# Shaping a nanobody against methionyl-tRNA formyltransferase

The target is a methionyl-tRNA formyltransferase from Bacillota, possibly just one domain of it.

Target sequence: MNIEIEPLFTERVDFDTFSKSDLRAVKIVNCEEVPKSSKLLKFTLDDGTNDERIILSGIKEFYRPEELIGKNVIAILNLPPRNMMGMESNGMLLSFECKVDGKEIVKLSFIDDGVIPGSKLY

The site combines greasy side chains (Leu40, Met84, Met85, Met92), exposed backbone at Gly58, acids (Glu6, Glu97, Glu104) and bases (Lys39, Arg82, Lys99). The binder is a nanobody, numbered sequentially along its chain.

Starting nanobody: QVQLQESGGGLVQPGGSLRLSCAASGTRIGLIPMGWYRQAPGKERELVASIDFHRYEEYAESVEGRFTISRDNVKNTLYLQMNSLKPEDTAMYYCRDIDSGSWGQGTQVTVSS

Co-folded model of the target and the binder:
């Protein structure tokens, strides 16, 4: 089994820069395929507020929507909004990537079911 | 400092295929919007394909269905798979870090009968 992982950075980041990223637990309330897109899934997320958060992600080839609903994941919530396929995406779900025997492996950052949506990652 | 190095260009017959590579250093291509541009003689550089951190791909109408952009985050390398090449695809092809505006040196693609 041949495992390839991106090399670690040797450069340091300061805490002020790190602290600007708003990393939170979010719960996947709904997940659906995007019409006319072969790559995108549309996520409806509970971010701990009264409003539903929409994030789009090009991970359809790695997951079926039904296996994701109800899961908790880590997201960065304060990226600039992005329009994709006529929809506004607000943030990014964090994932892990590597290669095993030349095949790309992508996994979402699943977290414990006991984590409350909207909790700040430290 | 961002450095981008293209390779994979060459001479190919109409209908043929080429795969371009762009090796990057000084940035992590999986975290930023990256693109392939081309410049034919006497023309301005034009966007051919782009991919962003959401894995969202966009293509120029003239290449859609024939070209595929991809990346390998482990190798920090961007690719352009070009199929069903036409004489109109003849150009210098450039890799770009769209946010910083950095360019590679380019690789020549020539499609001739």
């Amino acid at each position: 089994m041949n495992i390839e992982i991106e090399p670690l950075f040797t450069e340091r980041v300061d805490f002020d820069t790190f602290s600007k990223s708003d990393l939170r637990a979010v719960k996947i309330v709904n997940c659906e395929e995007v019409p006319k897109s072969s790559k995108l899934l549309k996520f409806t997320l509970d971010d701990g507020t009264n409003d539903e958060r929409i994030i789009l992600s090009g991970i359809k080839e790695f997951y079926r929507p039904e296996e994701l609903i109800g899961k908790n994941v880590i997201a960065i919530l304060n990226l600039p909004p992005r329009n994709m396929m006529g929809m506004e995406s607000n943030g990014m779900l964090l994932s892990f990537e590597c290669k095993v025997d030349g095949k790309e492996i992508v996994k979402l950052s699943f977290i414990d079911d006991g984590v409350i949506p909207g909790s700040k990652l430290y | 400092q961002v450095q981008l190095q293209e390779s994979g260009g060459g001479l190919v017959q109409p209908g043929g295929s080429l795969r371009l590579s762009c090796a990057a250093s000084g940035t992590r291509i999986g975290l930023i919007p990256m693109g392939w541009y081309r410049q034919a003689p006497g023309k301005e550089r034009e966007l051919v394909a782009s991919i962003d951190f959401h894995r969202y791909e966009e293509y120029a109408e003239s290449v859609e269905g024939r070209f595929t952009i991809s990346r390998d985050n482990v190798k920090n390398t961007l690719y352009l798979q070009m199929n069903s090449l036409k004489p109109e695809d003849t150009a210098m092809y450039y890799c770009r870090d769209i946010d910083s505006g950095s360019w590679g040196q380019g690789t020549q693609v020539t499609v001739s009968s």

Every structure and outcome here is computed, and none is measured. Each candidate makes swaps in the nanobody and is compared with the reference, the best design so far.

## 1. D52N

Asp52 in CDR2 rests against target Arg82 and forms a salt bridge with it. What does D52N, which removes the charge, do?

The candidate underperforms in silico. Asn52 only grazes target Met84, and binder Arg28 leaves target Phe9. Losing the charge partner for Arg82 probably explains the setback.

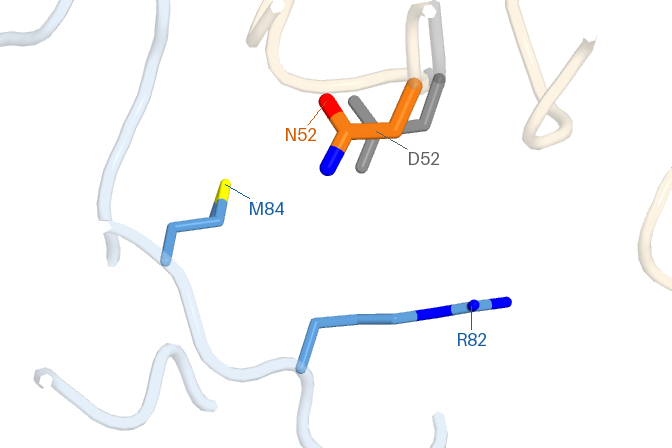
D52N beside target Arg82 and Met84, with the old side chain gray, the new one orange and target residues blue. These views use one predicted model apiece and draw its polar contacts as dashes; the description keeps to bonds found in a majority of the models.

## 2. F53N

Phe53 in CDR2 lies against target Leu79 and Met92. How does the smaller, polar side chain of F53N fare?

The modelled interaction gets stronger, and F53N enters the reference. Asn53 touches only Met92, while binder Glu57 settles against target Lys39. Perhaps the loop sits more easily without the ring, though the contacts give no clear explanation.

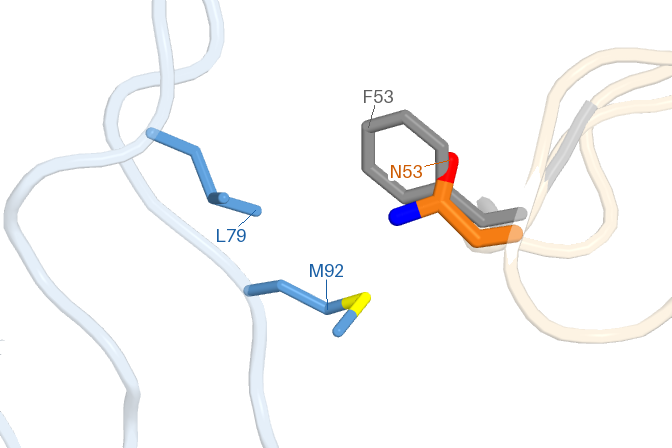
F53N with target Leu79 and Met92.

## 3. Y56S

Tyr56 in CDR2 nestles among target Leu40, Met84 and Met85, hydrogen bonding to the Met85 backbone. What follows from Y56S, which offers a hydroxyl without a ring?

The modelled interaction gets much weaker. Ser56 merely brushes Leu40 and Met84, and is probably too short to cover this hydrophobic patch.

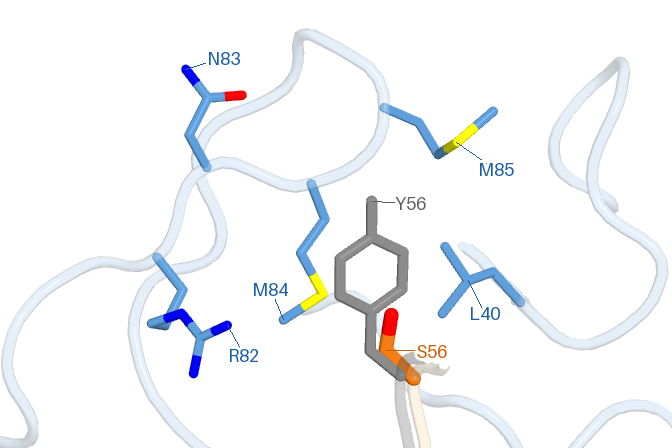
Y56S with target Leu40, Met84 and Met85.

## 4. R55Y

Arg55 in CDR2 lies over target Gly58 and forms salt bridges with Glu97 and Glu104. How does the aromatic swap R55Y compare?

It underperforms in silico. Tyr55 contacts target Gly58, Ile59 and Val106 and hydrogen bonds to Glu97, but the salt bridges vanish, as does the hydrogen bond from binder Tyr56. Extra packing apparently cannot repay the lost charge pairing.

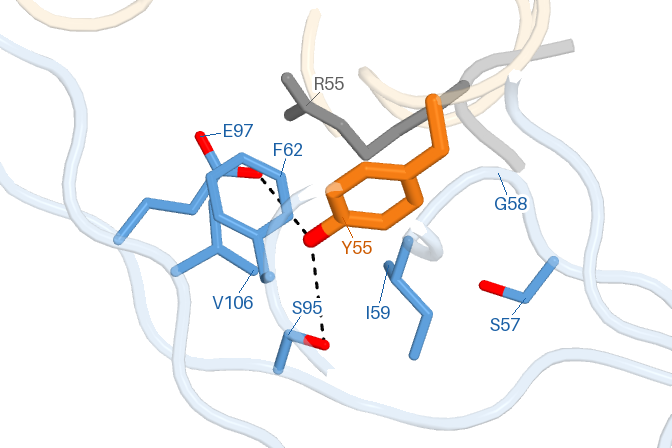
R55Y with target Gly58, Ile59, Glu97 and Val106.

## 5. T27Y/R28N/R55K

In CDR1, Thr27 has no steady contact, while Arg28 touches target Phe9 and pairs with Glu6. Arg55 pairs with target Glu97 and Glu104. What happens with T27Y/R28N/R55K?

The candidate underperforms badly in silico, with no reliable placement on the target. Losing both arginines may be responsible, but no individual swap can be blamed.

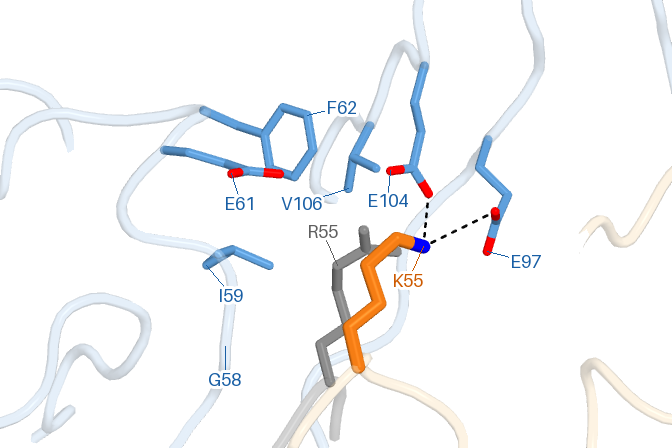
R55K with target Gly58, Glu97 and Glu104.

## 6. Y56K

Tyr56 covers target Leu40, Met84 and Met85. What does the long, charged side chain of Y56K bring?

The modelled interaction becomes far weaker, and the binding position is uncertain. A flexible chain with a charged tip is probably a poor match for this greasy surface.

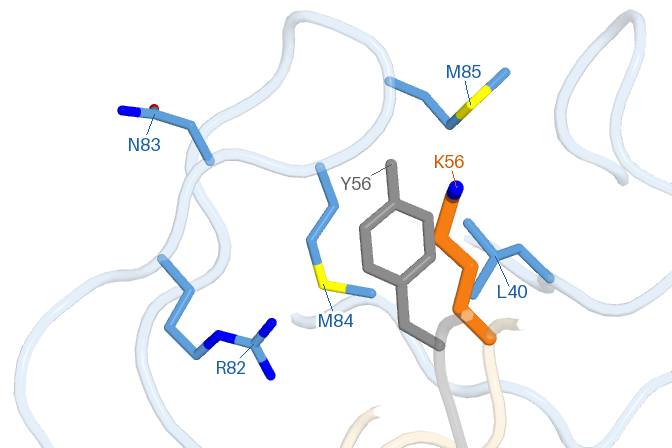
Y56K with target Leu40, Met84 and Met85.

## 7. D52E

Asp52 pairs with target Arg82. Does the extra carbon of D52E matter?

The candidate performs about equally in silico, so the reference stays. Glu52 keeps the salt bridge. Binder Asp99 in CDR3 also reaches Arg82, and His54 bonds to the backbone of target Gly91, but Tyr56, Glu57 and Val74 each give up some contact. These shifts may cancel.

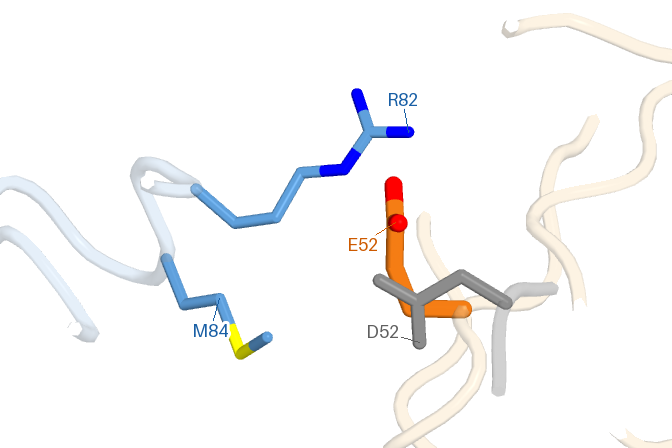
D52E with target Arg82 and Met84.

## 8. T27N/D52G/Y56R

Thr27 has no steady partner, Asp52 pairs with target Arg82, and Tyr56 covers the target's methionine patch. Where does T27N/D52G/Y56R lead?

It leads to a much weaker modelled interaction, without a dependable arrangement of the complex. Arg56 is a suspect, given the lysine result, but the swaps cannot be separated.

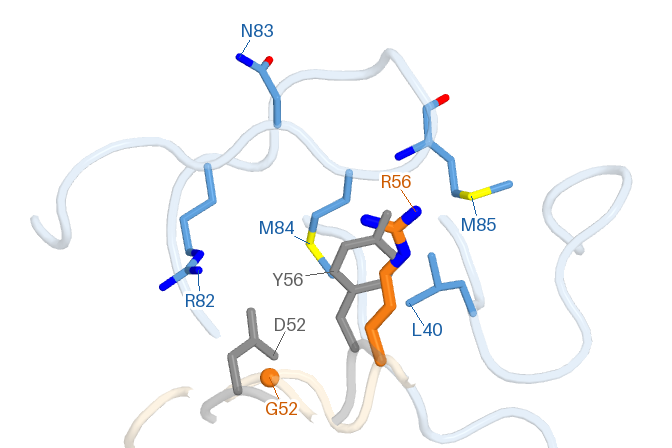
Y56R/D52G with target Leu40, Arg82, Met84 and Met85.

## 9. H54N

His54 in CDR2 makes a backbone-to-backbone hydrogen bond with target Gly58 and touches Met84 and Met92. What changes with H54N?

This candidate outperforms in silico and becomes the reference. Asn54 keeps those contacts and adds a hydrogen bond to the backbone of target Gly91, while binder Asp52 again rests against Arg82. The compact amide may fit the target's backbone better than the ring does.

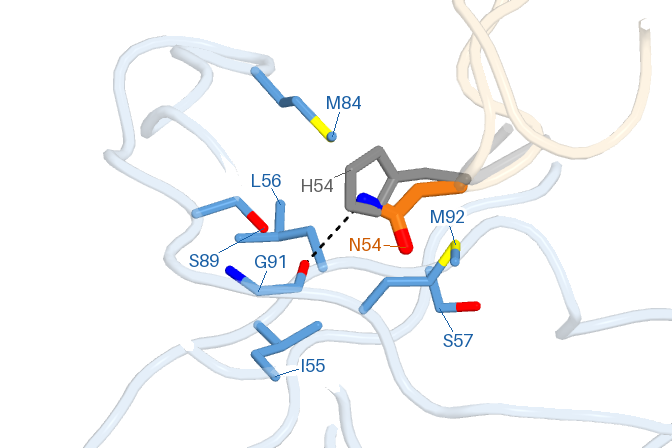
H54N with target Met84, Gly91 and Met92.

## 10. L31Q/R55H/Y56F

Leu31 in CDR1 grazes target Met92, Arg55 pairs with Glu97 and Glu104, and Tyr56 bonds to the Met85 backbone. What is the effect of L31Q/R55H/Y56F?

The modelled interaction gets weaker. Gln31 finds no steady partner, His55 exchanges the salt bridges for a hydrogen bond to Glu97 and contact with Ile59, and Phe56 packs without hydrogen bonding. Binder Asn54 also loses target Met84 and Gly91. The missing charge is a plausible cause, as with R55Y, but is not isolated.

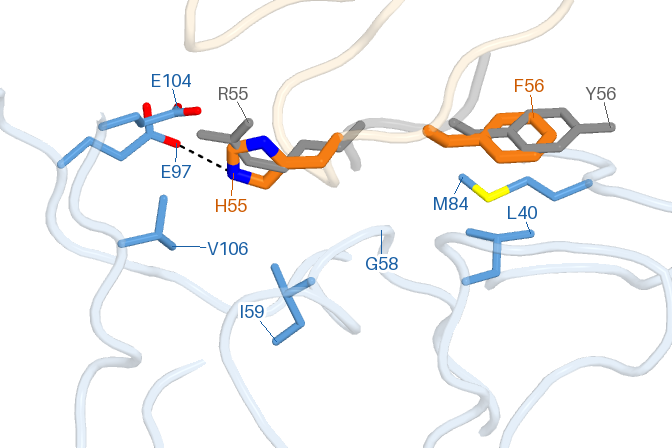
R55H/Y56F with target Leu40, Met84, Glu97 and Glu104.

## 11. D52N

Asp52 still contacts and pairs with target Arg82. What does D52N do now that its neighbours are Asn53 and Asn54?

The modelled interaction is essentially unchanged, and the reference stands. Asn52 again only skims target Met84, but binder Asp99 takes up a salt bridge with Arg82. That replacement may explain why the same swap is tolerated this time.

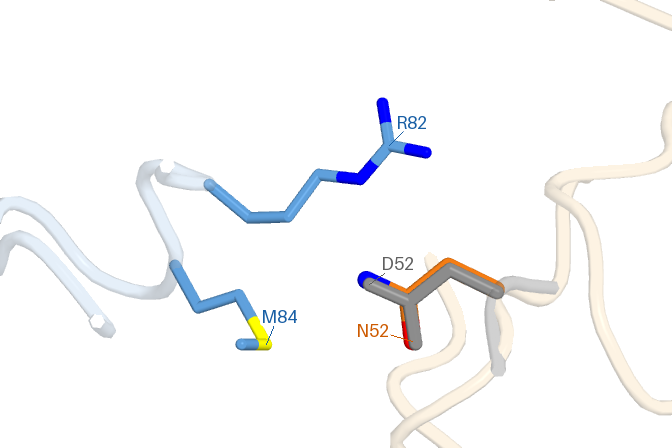
D52N with target Arg82 and Met84.

## 12. I32V/P33E/D52N

In CDR1, Ile32 makes no steady contact and Pro33 brushes target Arg82, the partner of Asp52. How does I32V/P33E/D52N fare?

It outperforms in silico, and all three swaps join the reference. Glu33 and Asp99 form salt bridges with Arg82, Asn53 hydrogen bonds to it, and Val32 and Asn52 touch it lightly. Asn54 loses its bond to target Gly91. Since D52N alone makes little difference, the CDR1 swaps seem to matter, with Glu33 the likelier but unproven contributor.

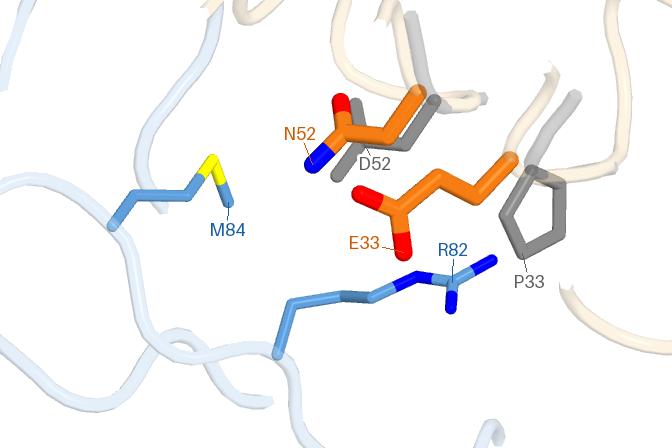
D52N/P33E with target Arg82 and Met84.

## 13. Y56F

Tyr56 lies against target Leu40, Met84 and Met85 and bonds to the Met85 backbone. What happens when Y56F alone removes its hydroxyl?

The candidate holds level in silico, and the reference keeps tyrosine. Phe56 retains the packing without the hydrogen bond, suggesting that the ring does most of the work.

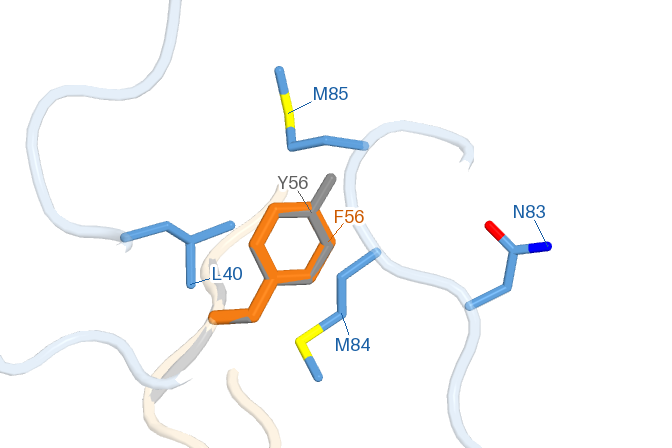
Y56F with target Leu40, Met84 and Met85.

## 14. Y56N

Tyr56 spans that same target patch of Leu40, Met84 and Met85. What about the neutral amide of Y56N?

The modelled interaction gets weaker. Asn56 reaches Leu40 and Met84 but loses Met85, consistent with a need for a broad hydrophobic face here.

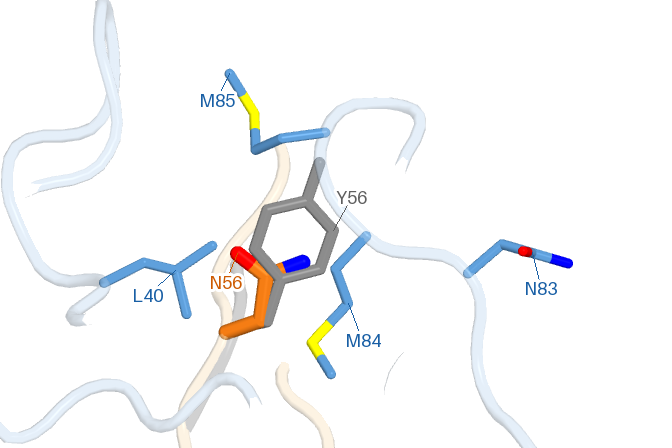
Y56N with target Leu40, Met84 and Met85.

## 15. N52R/R55L/E57R

Asn52 skims target Arg82 and Met84, Arg55 pairs with Glu97 and Glu104, and Glu57 pairs with Lys39. How does N52R/R55L/E57R rearrange things?

The candidate underperforms by a wide margin in silico. Arg52 now faces Arg82, Arg57 sits near Lys39, and Leu55 keeps only Gly58. Binder Arg71 picks up Glu97, but repulsion and lost salt bridges together probably outweigh that gain.

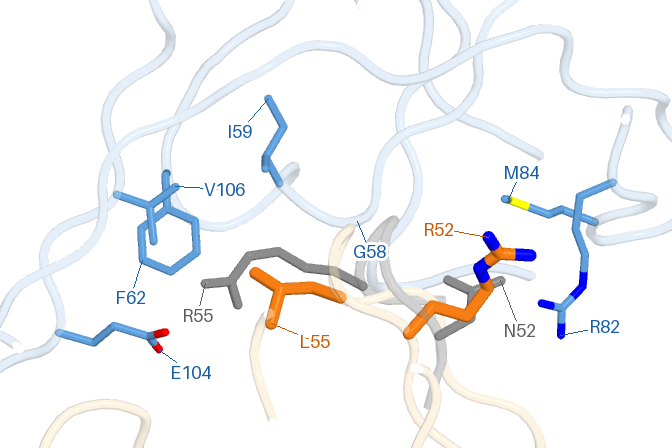
R55L/N52R with target Gly58, Arg82 and Glu104.

## 16. R55P

Arg55 stretches across target Gly58 to Glu97 and Glu104. What does the rigid ring of R55P do?

The modelled interaction gets far weaker, with no trustworthy binding geometry. Proline removes the charge and may also distort the loop beside Asn54.

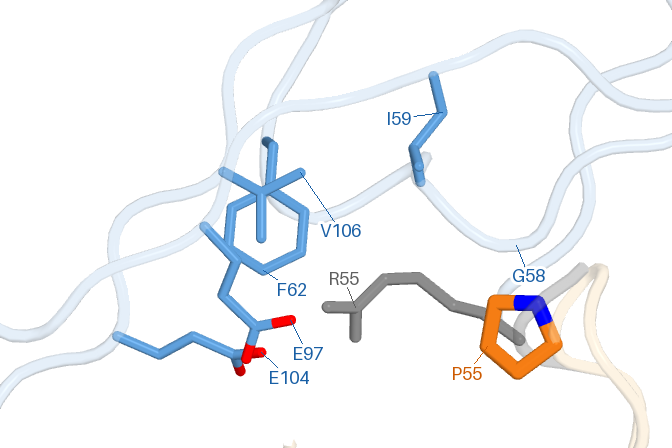
R55P with target Gly58, Glu97 and Glu104.

## What this target wants

The best design is candidate 12, carrying I32V/P33E/D52N/F53N/H54N. It far outperforms the starting nanobody in silico, and its interface is predicted with confidence.

Final nanobody: QVQLQESGGGLVQPGGSLRLSCAASGTRIGLVEMGWYRQAPGKERELVASINNNRYEEYAESVEGRFTISRDNVKNTLYLQMNSLKPEDTAMYYCRDIDSGSWGQGTQVTVSS

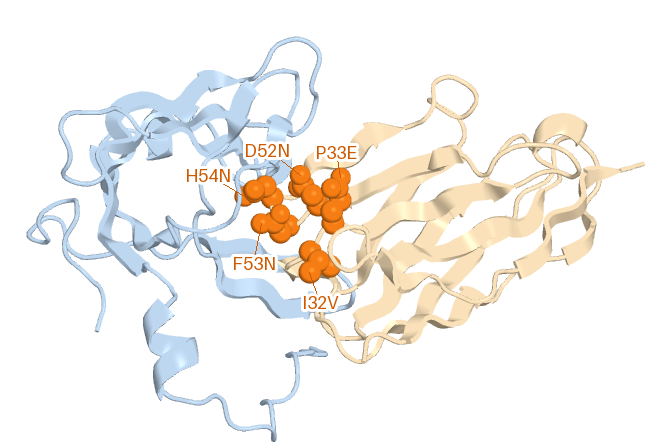
The final complex, with the target pale blue, the binder pale orange and side chains differing from the start as orange spheres.

The predictions favor an interface centred on CDR2. Binder position 55 prefers arginine, facing target Glu97 and Glu104. Position 56 wants an aromatic ring, tyrosine or phenylalanine, against Leu40, Met84 and Met85. Asparagine improves on the original rings at 53 and 54. Target Arg82 appears to want acidic partners, supplied here by binder Glu33 and Asp99.

Around this core, binder Arg28 pairs with target Glu6, Glu57 with Lys39, and framework Asp72 with Lys99. Framework Asn73 bonds to target Glu97, and Val74 lies against Glu4, Ile5 and Lys99. None of these binder positions is tested alone.

The predictions disfavor small polar or positively charged residues at 56 and losing the arginine at 55, especially to proline. More tentatively, they argue against positive charges facing target Arg82 or Lys39.